# Side-chain recognition on a helical face of CtsR

The surface covered by this binder lies near the C-terminus of CtsR, a transcriptional repressor from Thermoanaerobacteraceae. Helices and short loops there present a long strip of leucines and other nonpolar side chains, with a tryptophan toward one end and charged residues along the border. The starting design, a 64-residue minibinder, laid two helices against it.

Target sequence: MRSLADEIEAYLRQLLAQSPTGQVVVRRSALANQFGCTPAQINYVLSTRFTAWHGFWVESRRGGGGFLRISRLCSPDYRELLRKFLQALEGGIGEGEAVGFLTRLREEGILSNREACLVQRMLTQGLAGLPPTWRPRLRASLLRALLTAVLGSQD

Starting binder: SAAQLYQTLIDLLRIFDYLVPRLAEAIDAGDEKKTAEVERQVLETGETFAKYFKMYPDEVRANQ

The predicted pose of the binder on its target:
């Protein structure tokens, strides 16, 4: 017997599979009504089954509307990119590598141009005064904190 | 509001810009205690930035 969460996940995956753009826009309340559940239960499914690690990005308008946009991340190797990047962060990360990753997050729709600009400024110009041996280490620590916040607590 | 969250991020970058030269000075001076203290402050500022960054919606994502 499938759980309610499994049914909601299956439905959303089916909608995404049928979408030519890889995006689905739905109202949270409409999903809750359709499945006879609460908006909190919808949020639970999204936060556990539709994460960047699962190849999805979920966004909603701040403060209202009740709309959710669920997007399938376009790159088939996005998970592998994240894995390689997290490994690189263990040893420190150079400026070019960090900018390249931020550019990829922008292209995948995870960061906007403005968001990428702010982070890039912090990780490049913001560290320019430090000795060269310190920059890669601090850059990696700061970027790790950012990724944890943006991508959530997934593996 | 979005404007206040954005201003908070800018303020945190200003604190970051203040602290990094202080870290560089402590490193150059060989002051290990001061270096550890200022490094901690830099990392805490970065973690706070990341927290508010997660809360800040962008025009592309937030405006549908």
């Amino acid at each position: 017997m499938r759980s309610l969460a499994d049914e909601i996940e299956a439905y959303l995956r089916q909608l995404l599979a049928q979408s030519p753009t890889g995006q689905v826009v739905v109202r949270r309340s409409a999903l809750a009504n359709q499945f006879g559940c609460t908006p909190a239960q919808i949020n639970y499914v999204l936060s556990t089954r539709f994460t960047a690690w699962h190849g999805f990005w979920v966004e909603s308008r701040r403060g209202g509307g009740g709309f959710l946009r669920i997007s399938r991340l376009c790159s088939p190797d996005y998970r592998e990119l994240l894995r390689k990047f997290l490994q690189a962060l263990e040893g420190g990360i150079g400026e070019g590598e960090a900018v390249g990753f931020l550019t990829r997050l922008r292209e995948e729709g995870i960061l906007s141009n403005r968001e990428a600009c702010l982070v890039q400024r912090m990780l490049t110009q913001g560290l320019a005064g430090l000795p060269p041996t310190w920059r890669p280490r601090l850059r990696a620590s700061l970027l790790r904190a950012l990724l944890t916040a943006v991508l959530g607590s997934q593996d | 509001s979005a404007a206040q969250l954005y201003q908070t991020l800018i303020d945190l970058l200003r604190i970051f810009d203040y602290l990094v030269p202080r870290l560089a000075e402590a490193i150059d001076a060989g002051d290990e205690k001061k270096t550890a203290e200022v490094e901690r402050q830099v990392l805490e500022t970065g973690e706070t930035f990341a927290k508010y960054f997660k809360m800040y919606p962008d025009e592309v994502r937030a405006n549908q």

Every structure here was predicted, and every binding outcome was inferred from those structures rather than measured. Each variant carried one binder mutation and was compared with the best design so far.

## Phe16Met

Phe16, on the binder's first helix, rested against the target's Met122, Gly126, Leu127 and Leu142. Methionine left predicted binding essentially unchanged. It retained only the Met122 contact, suggesting that a flexible nonpolar chain could stand in for the ring. The starting design was kept.

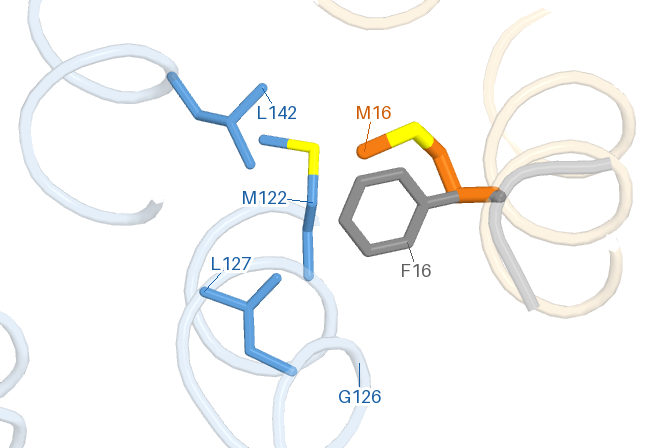
Phe16Met beside target Met122, Gly126, Leu127 and Leu142, with the old side chain gray, the new one orange and target residues blue. Dashes in these pictures mark polar contacts in a single prediction; a bond that most other predictions lack is treated as absent in the text.

## Phe53Leu

Phe53, on the second helix, touched the target's Leu111, Glu115, Val119, Leu146 and Val150. The leucine variant ranked higher and became the best design so far.

Leucine kept only the Glu115 contact, but the binder shifted. Its Glu47 reached target Ala145 and its Lys54 reached Val150, while its Tyr6 left Leu118. The benefit may have come from this reseating, since local contacts alone did not explain it.

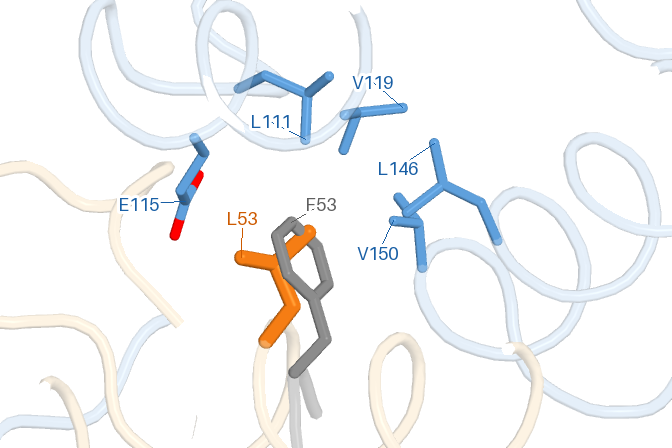
Phe53Leu with target Leu111, Glu115, Val119, Leu146 and Val150.

## Asp58Tyr

Binder Asp58, on the second helix, had no consistent partner on the target. The tyrosine variant ranked about level and was not retained. In a shifted pose, the ring met the target's Glu59, Arg61 and Arg69, but touching this charged patch outside the main strip apparently added little.

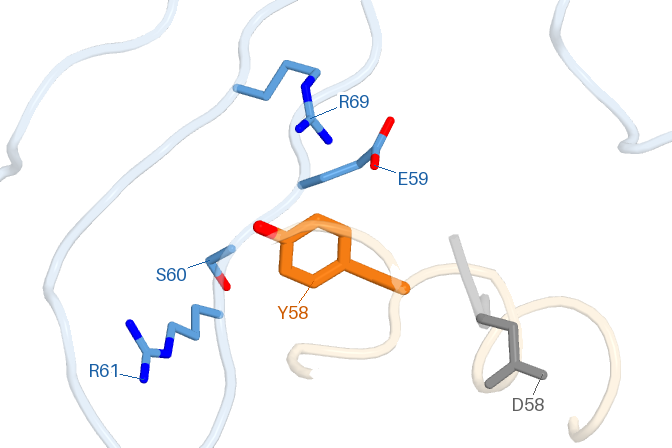
Asp58Tyr with target Glu59, Ser60, Arg61 and Arg69, the old binder superimposed on the new pose.

## Ala62Leu

Ala62, near the binder's C-terminus, also lacked a lasting contact. Leucine was computed to be neutral and was set aside. It reached target Arg69 as the binder moved, while binder Glu47 and Lys54 lost Ala145 and Val150. The gain and losses may have offset each other.

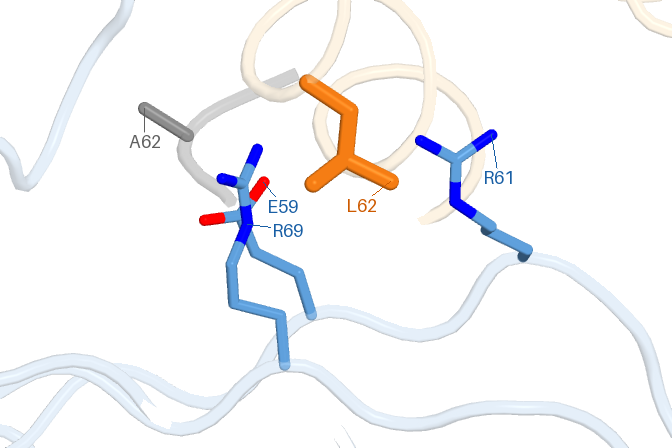
Ala62Leu with target Glu59, Arg61 and Arg69, the old binder superimposed on the new pose.

## Pro21Ala

Pro21 sat within the binder's first helix without consistently touching the target. Alanine made no appreciable difference to predicted binding, and proline stayed. The new residue found no partner either, and a change of pose separated binder Val20 from target Leu127 and binder Glu47 from Ala145. Alanine generally suits helices better, but no advantage showed here.

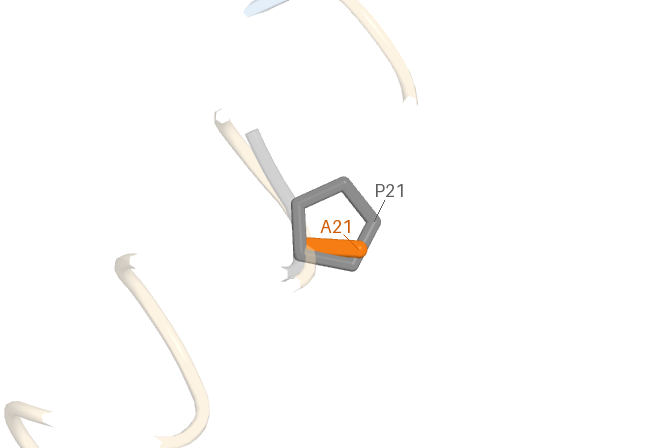
Pro21Ala, with no target residue near enough to draw.

## Asp17Phe

Asp17, on the binder's first helix, formed a salt bridge with target Arg121. The phenylalanine variant came out behind in the prediction and was dropped. Its ring lay against target Gly126 and the salt bridge was gone. A small nonpolar contact was probably poor compensation for a charge pair at the border of the strip.

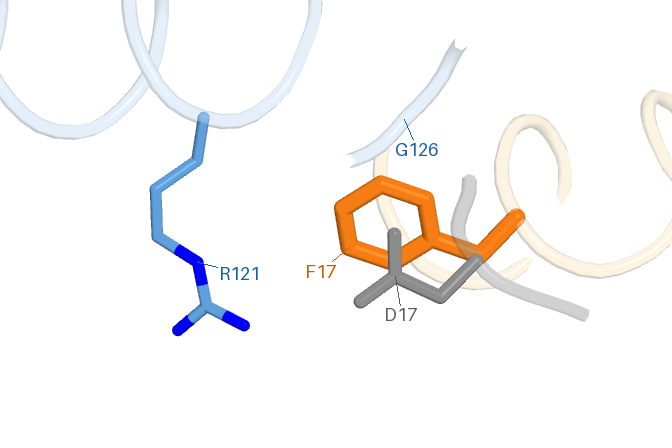
Asp17Phe with target Arg121 and Gly126.

## Leu43Asp

Leu43, on the binder's second helix, nestled against the target's Leu138 and Leu142. Aspartate was computed to be strongly unfavorable and was rejected. The binder could no longer be placed reliably, so new contacts could not be assigned. A carboxylate among leucines would give up water without finding a polar partner, a likely cause of the large penalty.

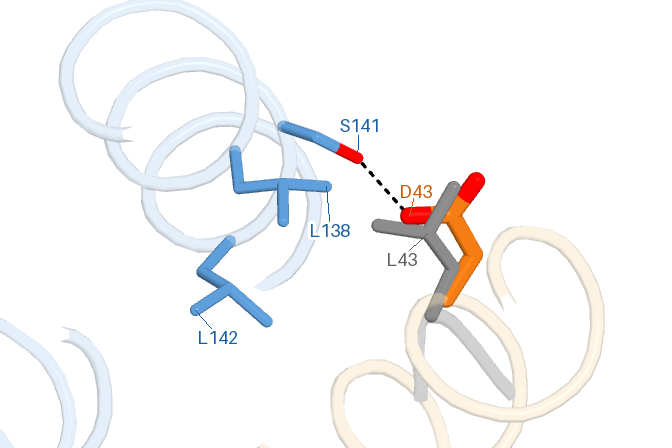
Leu43Asp with target Leu138, Ser141 and Leu142.

## Leu23Gln

Leu23, on the binder's first helix, touched the target's Leu130 and Trp134. The glutamine variant was far less likely to bind, by the model, and leucine was kept. Its position on the target was too uncertain to interpret. Glutamine is close to leucine in size, so the probable difficulty was its polar amide, which has hydrogen-bonding needs that this greasy patch would struggle to meet.

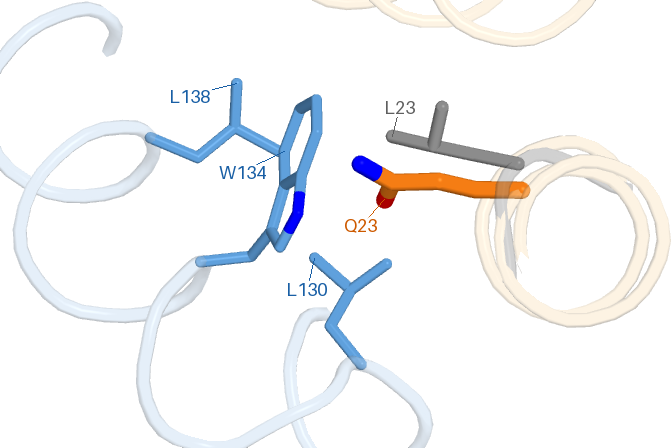
Leu23Gln with target Leu130, Trp134 and Leu138, the variant superimposed on the earlier pose.

## Pro57Met

Pro57, late in the binder's second helix, only grazed target Ser60. With methionine, predicted binding improved, and this variant, which also carried Leu53, became the best design so far.

Met57 reached the target's Leu111, Glu115 and Val150, all once touched by Phe53. The binder shifted so that its Tyr6 regained Leu118, and its Tyr56 lay against Glu115 and hydrogen-bonded to Arg114. Binder Glu47 and Lys54 lost Ala145 and Val150. The long nonpolar chain plausibly filled available space, although removing a proline may also have helped the helix.

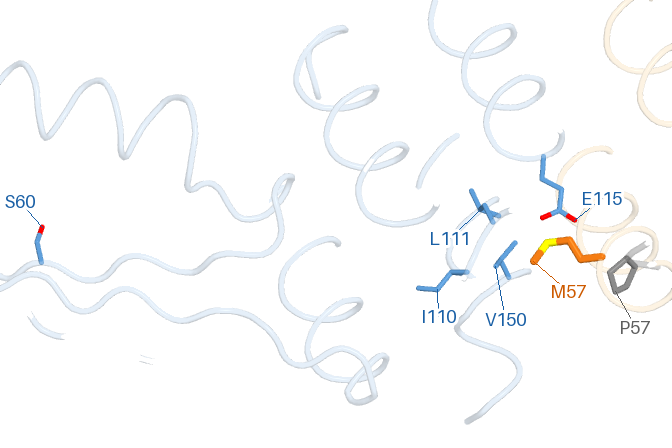
Pro57Met with target Ser60, Ile110, Leu111, Glu115 and Val150.

## Ile27Met

Ile27, toward the end of the binder's first helix, contacted the target's Pro131 and Trp134. Methionine ranked about the same and was not adopted. It preserved those contacts and added Leu130, suggesting that either nonpolar side chain covered this end of the strip adequately.

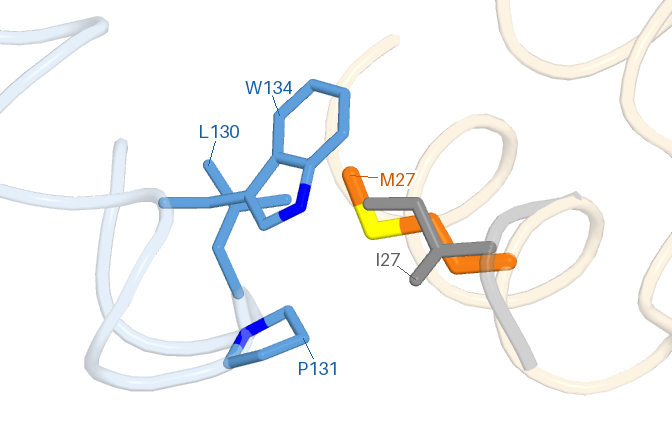
Ile27Met with target Leu130, Pro131 and Trp134.

## Ala24Asn

Binder Ala24, on the first helix, brushed the target loop at Gly129 and Leu130. Asparagine left the prediction level, so alanine remained. The new residue skimmed the same loop, including Pro131, and probably stayed exposed enough to tolerate an amide. Elsewhere, binder Met57 met target Trp57, binder Glu59 formed a salt bridge with target Arg62, and binder Val20 lost Leu127.

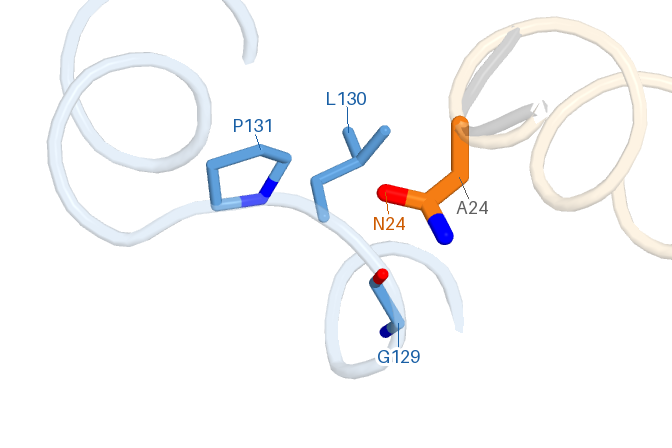
Ala24Asn with target Gly129, Leu130 and Pro131, the old binder superimposed on the new pose.

## Tyr6Ile

Tyr6, early in the binder's first helix, leaned on the target's Arg114 and Leu118. Predicted binding was about the same with isoleucine, which was not carried forward. The shorter side chain only just reached those residues, implying that the ring's contacts contributed little.

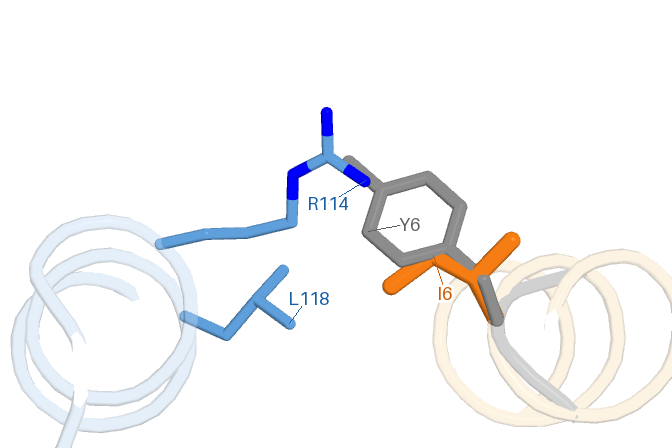
Tyr6Ile with target Arg114 and Leu118, the old binder superimposed on the new pose.

## Leu53Tyr

Binder Leu53 now touched the target's Glu115 and Leu146. The tyrosine variant came out neither ahead nor behind in the prediction, and leucine stayed.

Tyrosine added Leu111, Leu118, Val119 and Val150, plus a hydrogen bond to the Glu115 backbone. Binder Val42 and Lys54 gained target Leu138 and Val150, but binder Phe49 lost Leu118 and Tyr56 lost its bond to Arg114. An aromatic ring could evidently fit, so the earlier gain from Phe53Leu was not a simple rule that smaller is better.

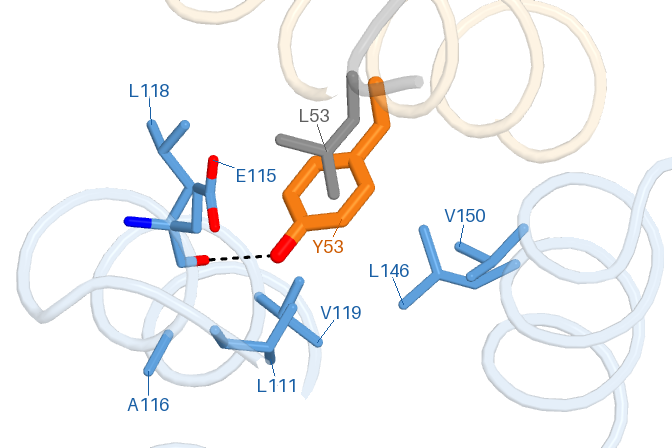
Leu53Tyr with target Leu111, Glu115, Ala116, Leu118, Val119, Leu146 and Val150.

## Arg61Lys

The binder's Arg61, on its second helix, formed a salt bridge with target Glu115 and a hydrogen bond to the Ile110 backbone. Lysine was computed to be roughly neutral and was not kept. It held no stable target contact, so these polar interactions seemed dispensable, perhaps because water competed for them.

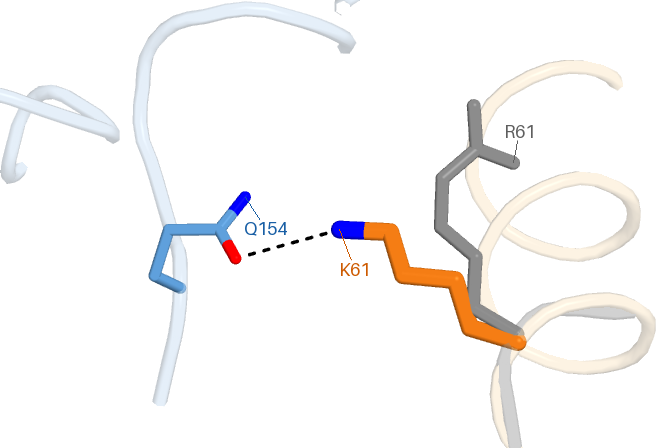
Arg61Lys with target Gln154, the old binder superimposed on the new pose.

## Lys51Glu

Lys51, on the binder's second helix, made only glancing contact with target Ala149. Reversing its charge left predicted binding unchanged, and lysine was retained. Glutamate was just as marginal against Ala149, consistent with a position facing mostly solvent.

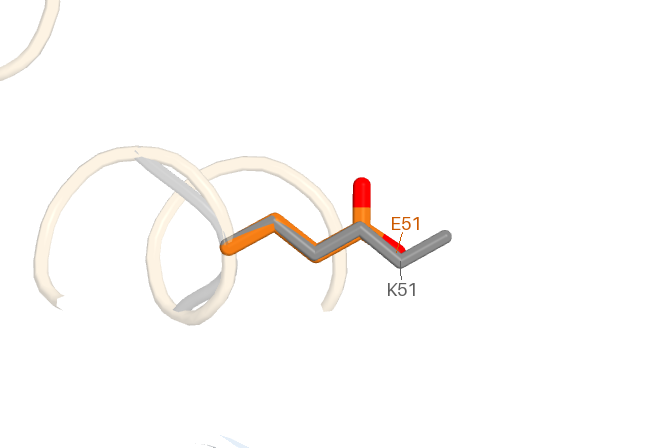
Lys51Glu, with no target residue near enough to draw.

## Tyr6Val

Binder Tyr6 still rested on the target's Arg114 and Leu118. The valine variant was about as likely to bind, by the model, and was set aside. Valine lost Leu118 and scarcely reached Arg114. As with isoleucine, the result suggested that this position needed little bulk.

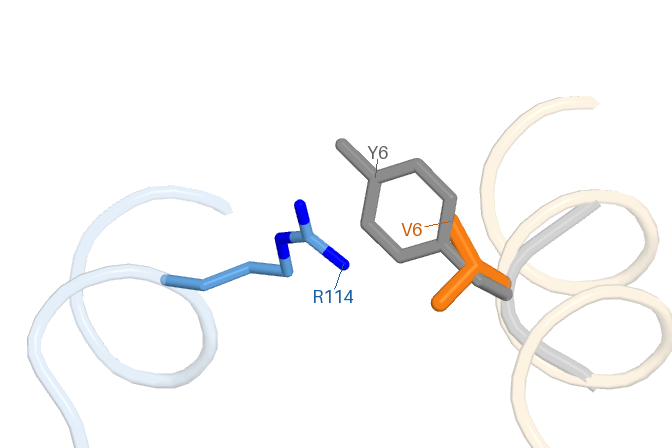
Tyr6Val with target Arg114, the old binder superimposed on the new pose.

## Lys54Glu

Lys54, on the binder's second helix, lay against target Ala149. Glutamate ranked on a par with it and was not adopted. It kept that contact and added Ser153. Neither partner is charged, which may explain why the sign of the charge mattered little.

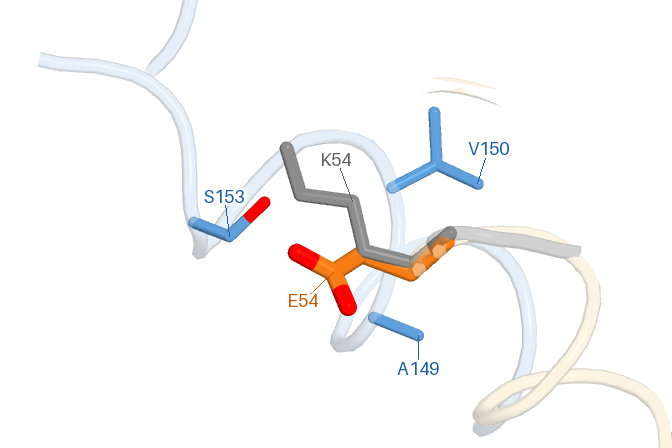
Lys54Glu with target Ala149, Val150 and Ser153.

## Val20Ile

Val20, on the binder's first helix, touched the target's Leu127 and Leu130. Isoleucine had no clear effect on predicted binding, so valine remained. The larger residue kept Leu130 but lost Leu127, while binder Val42 gained Leu138. The extra carbon appeared to redistribute the packing without improving it.

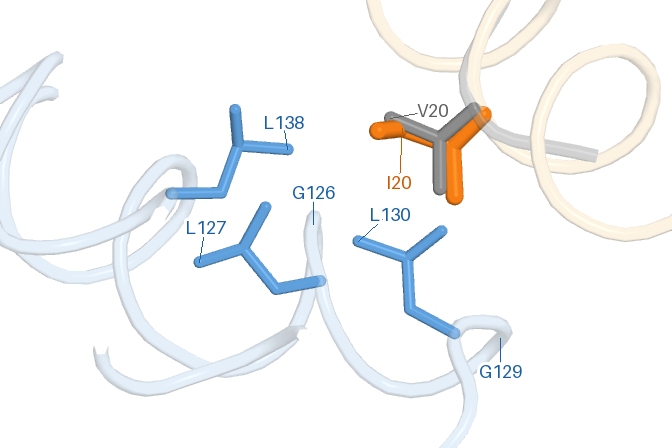
Val20Ile with target Gly126, Leu127, Gly129, Leu130 and Leu138, the old binder superimposed on the new pose.

## Tyr56Glu

Tyr56, on the binder's second helix, hydrogen-bonded to target Arg114 and rested against Glu115. The glutamate variant finished level in the prediction and was not retained. It formed a salt bridge with Arg114 but sat against the like-charged Glu115, so attraction and repulsion may have cancelled. Binder Leu13 also gained target Leu118, while binder Met57 lost Glu115.

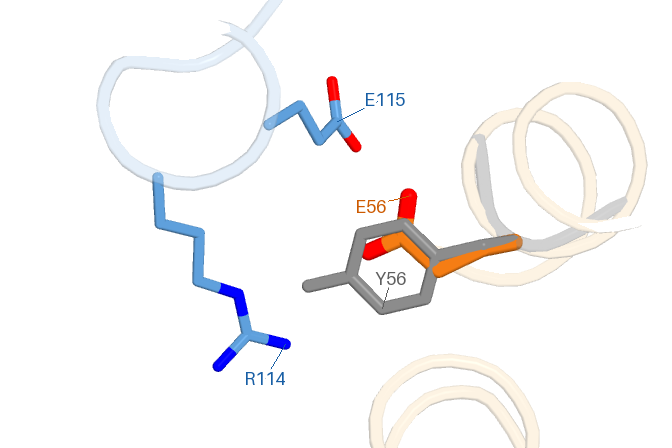
Tyr56Glu with target Arg114 and Glu115.

## The resulting design

The best design overall combined Phe53Leu and Pro57Met. It ranked far higher than the starting binder, and its interface was predicted with confidence.

Final binder: SAAQLYQTLIDLLRIFDYLVPRLAEAIDAGDEKKTAEVERQVLETGETFAKYLKMYMDEVRANQ

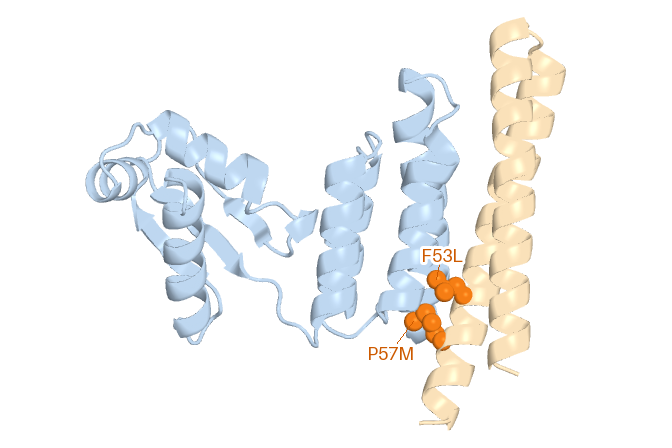
The final complex, with the target pale blue, the binder pale orange and the side chains that differ from the start as orange spheres.

## What this surface favors in a binder

The predictions favor continuous nonpolar cover of the strip. The clearest requirements were at binder positions 23 and 43, where leucines met the target's Leu130 and Trp134, and its Leu138 and Leu142, respectively. Nearby positions 16, 20 and 27 each accepted another nonpolar side chain. Binder Leu9, Leu13, Phe49 and Ala50 also lined the interface but were never varied.

At the other end, the predictions favor methionine over proline at binder position 57, reaching target Leu111 and Val150. Position 53 preferred leucine to the original phenylalanine, though tyrosine did as well as leucine once Met57 was present. On the border, they favor keeping binder Asp17 paired with target Arg121. Positions 6, 24, 51, 54, 56 and 61 tolerated the substitutions tried.

The changes to avoid, by the model, are polar or charged groups at positions 23 and 43 and an aromatic ring in place of Asp17. Extra peripheral contacts from positions 58 and 62 brought no predicted benefit.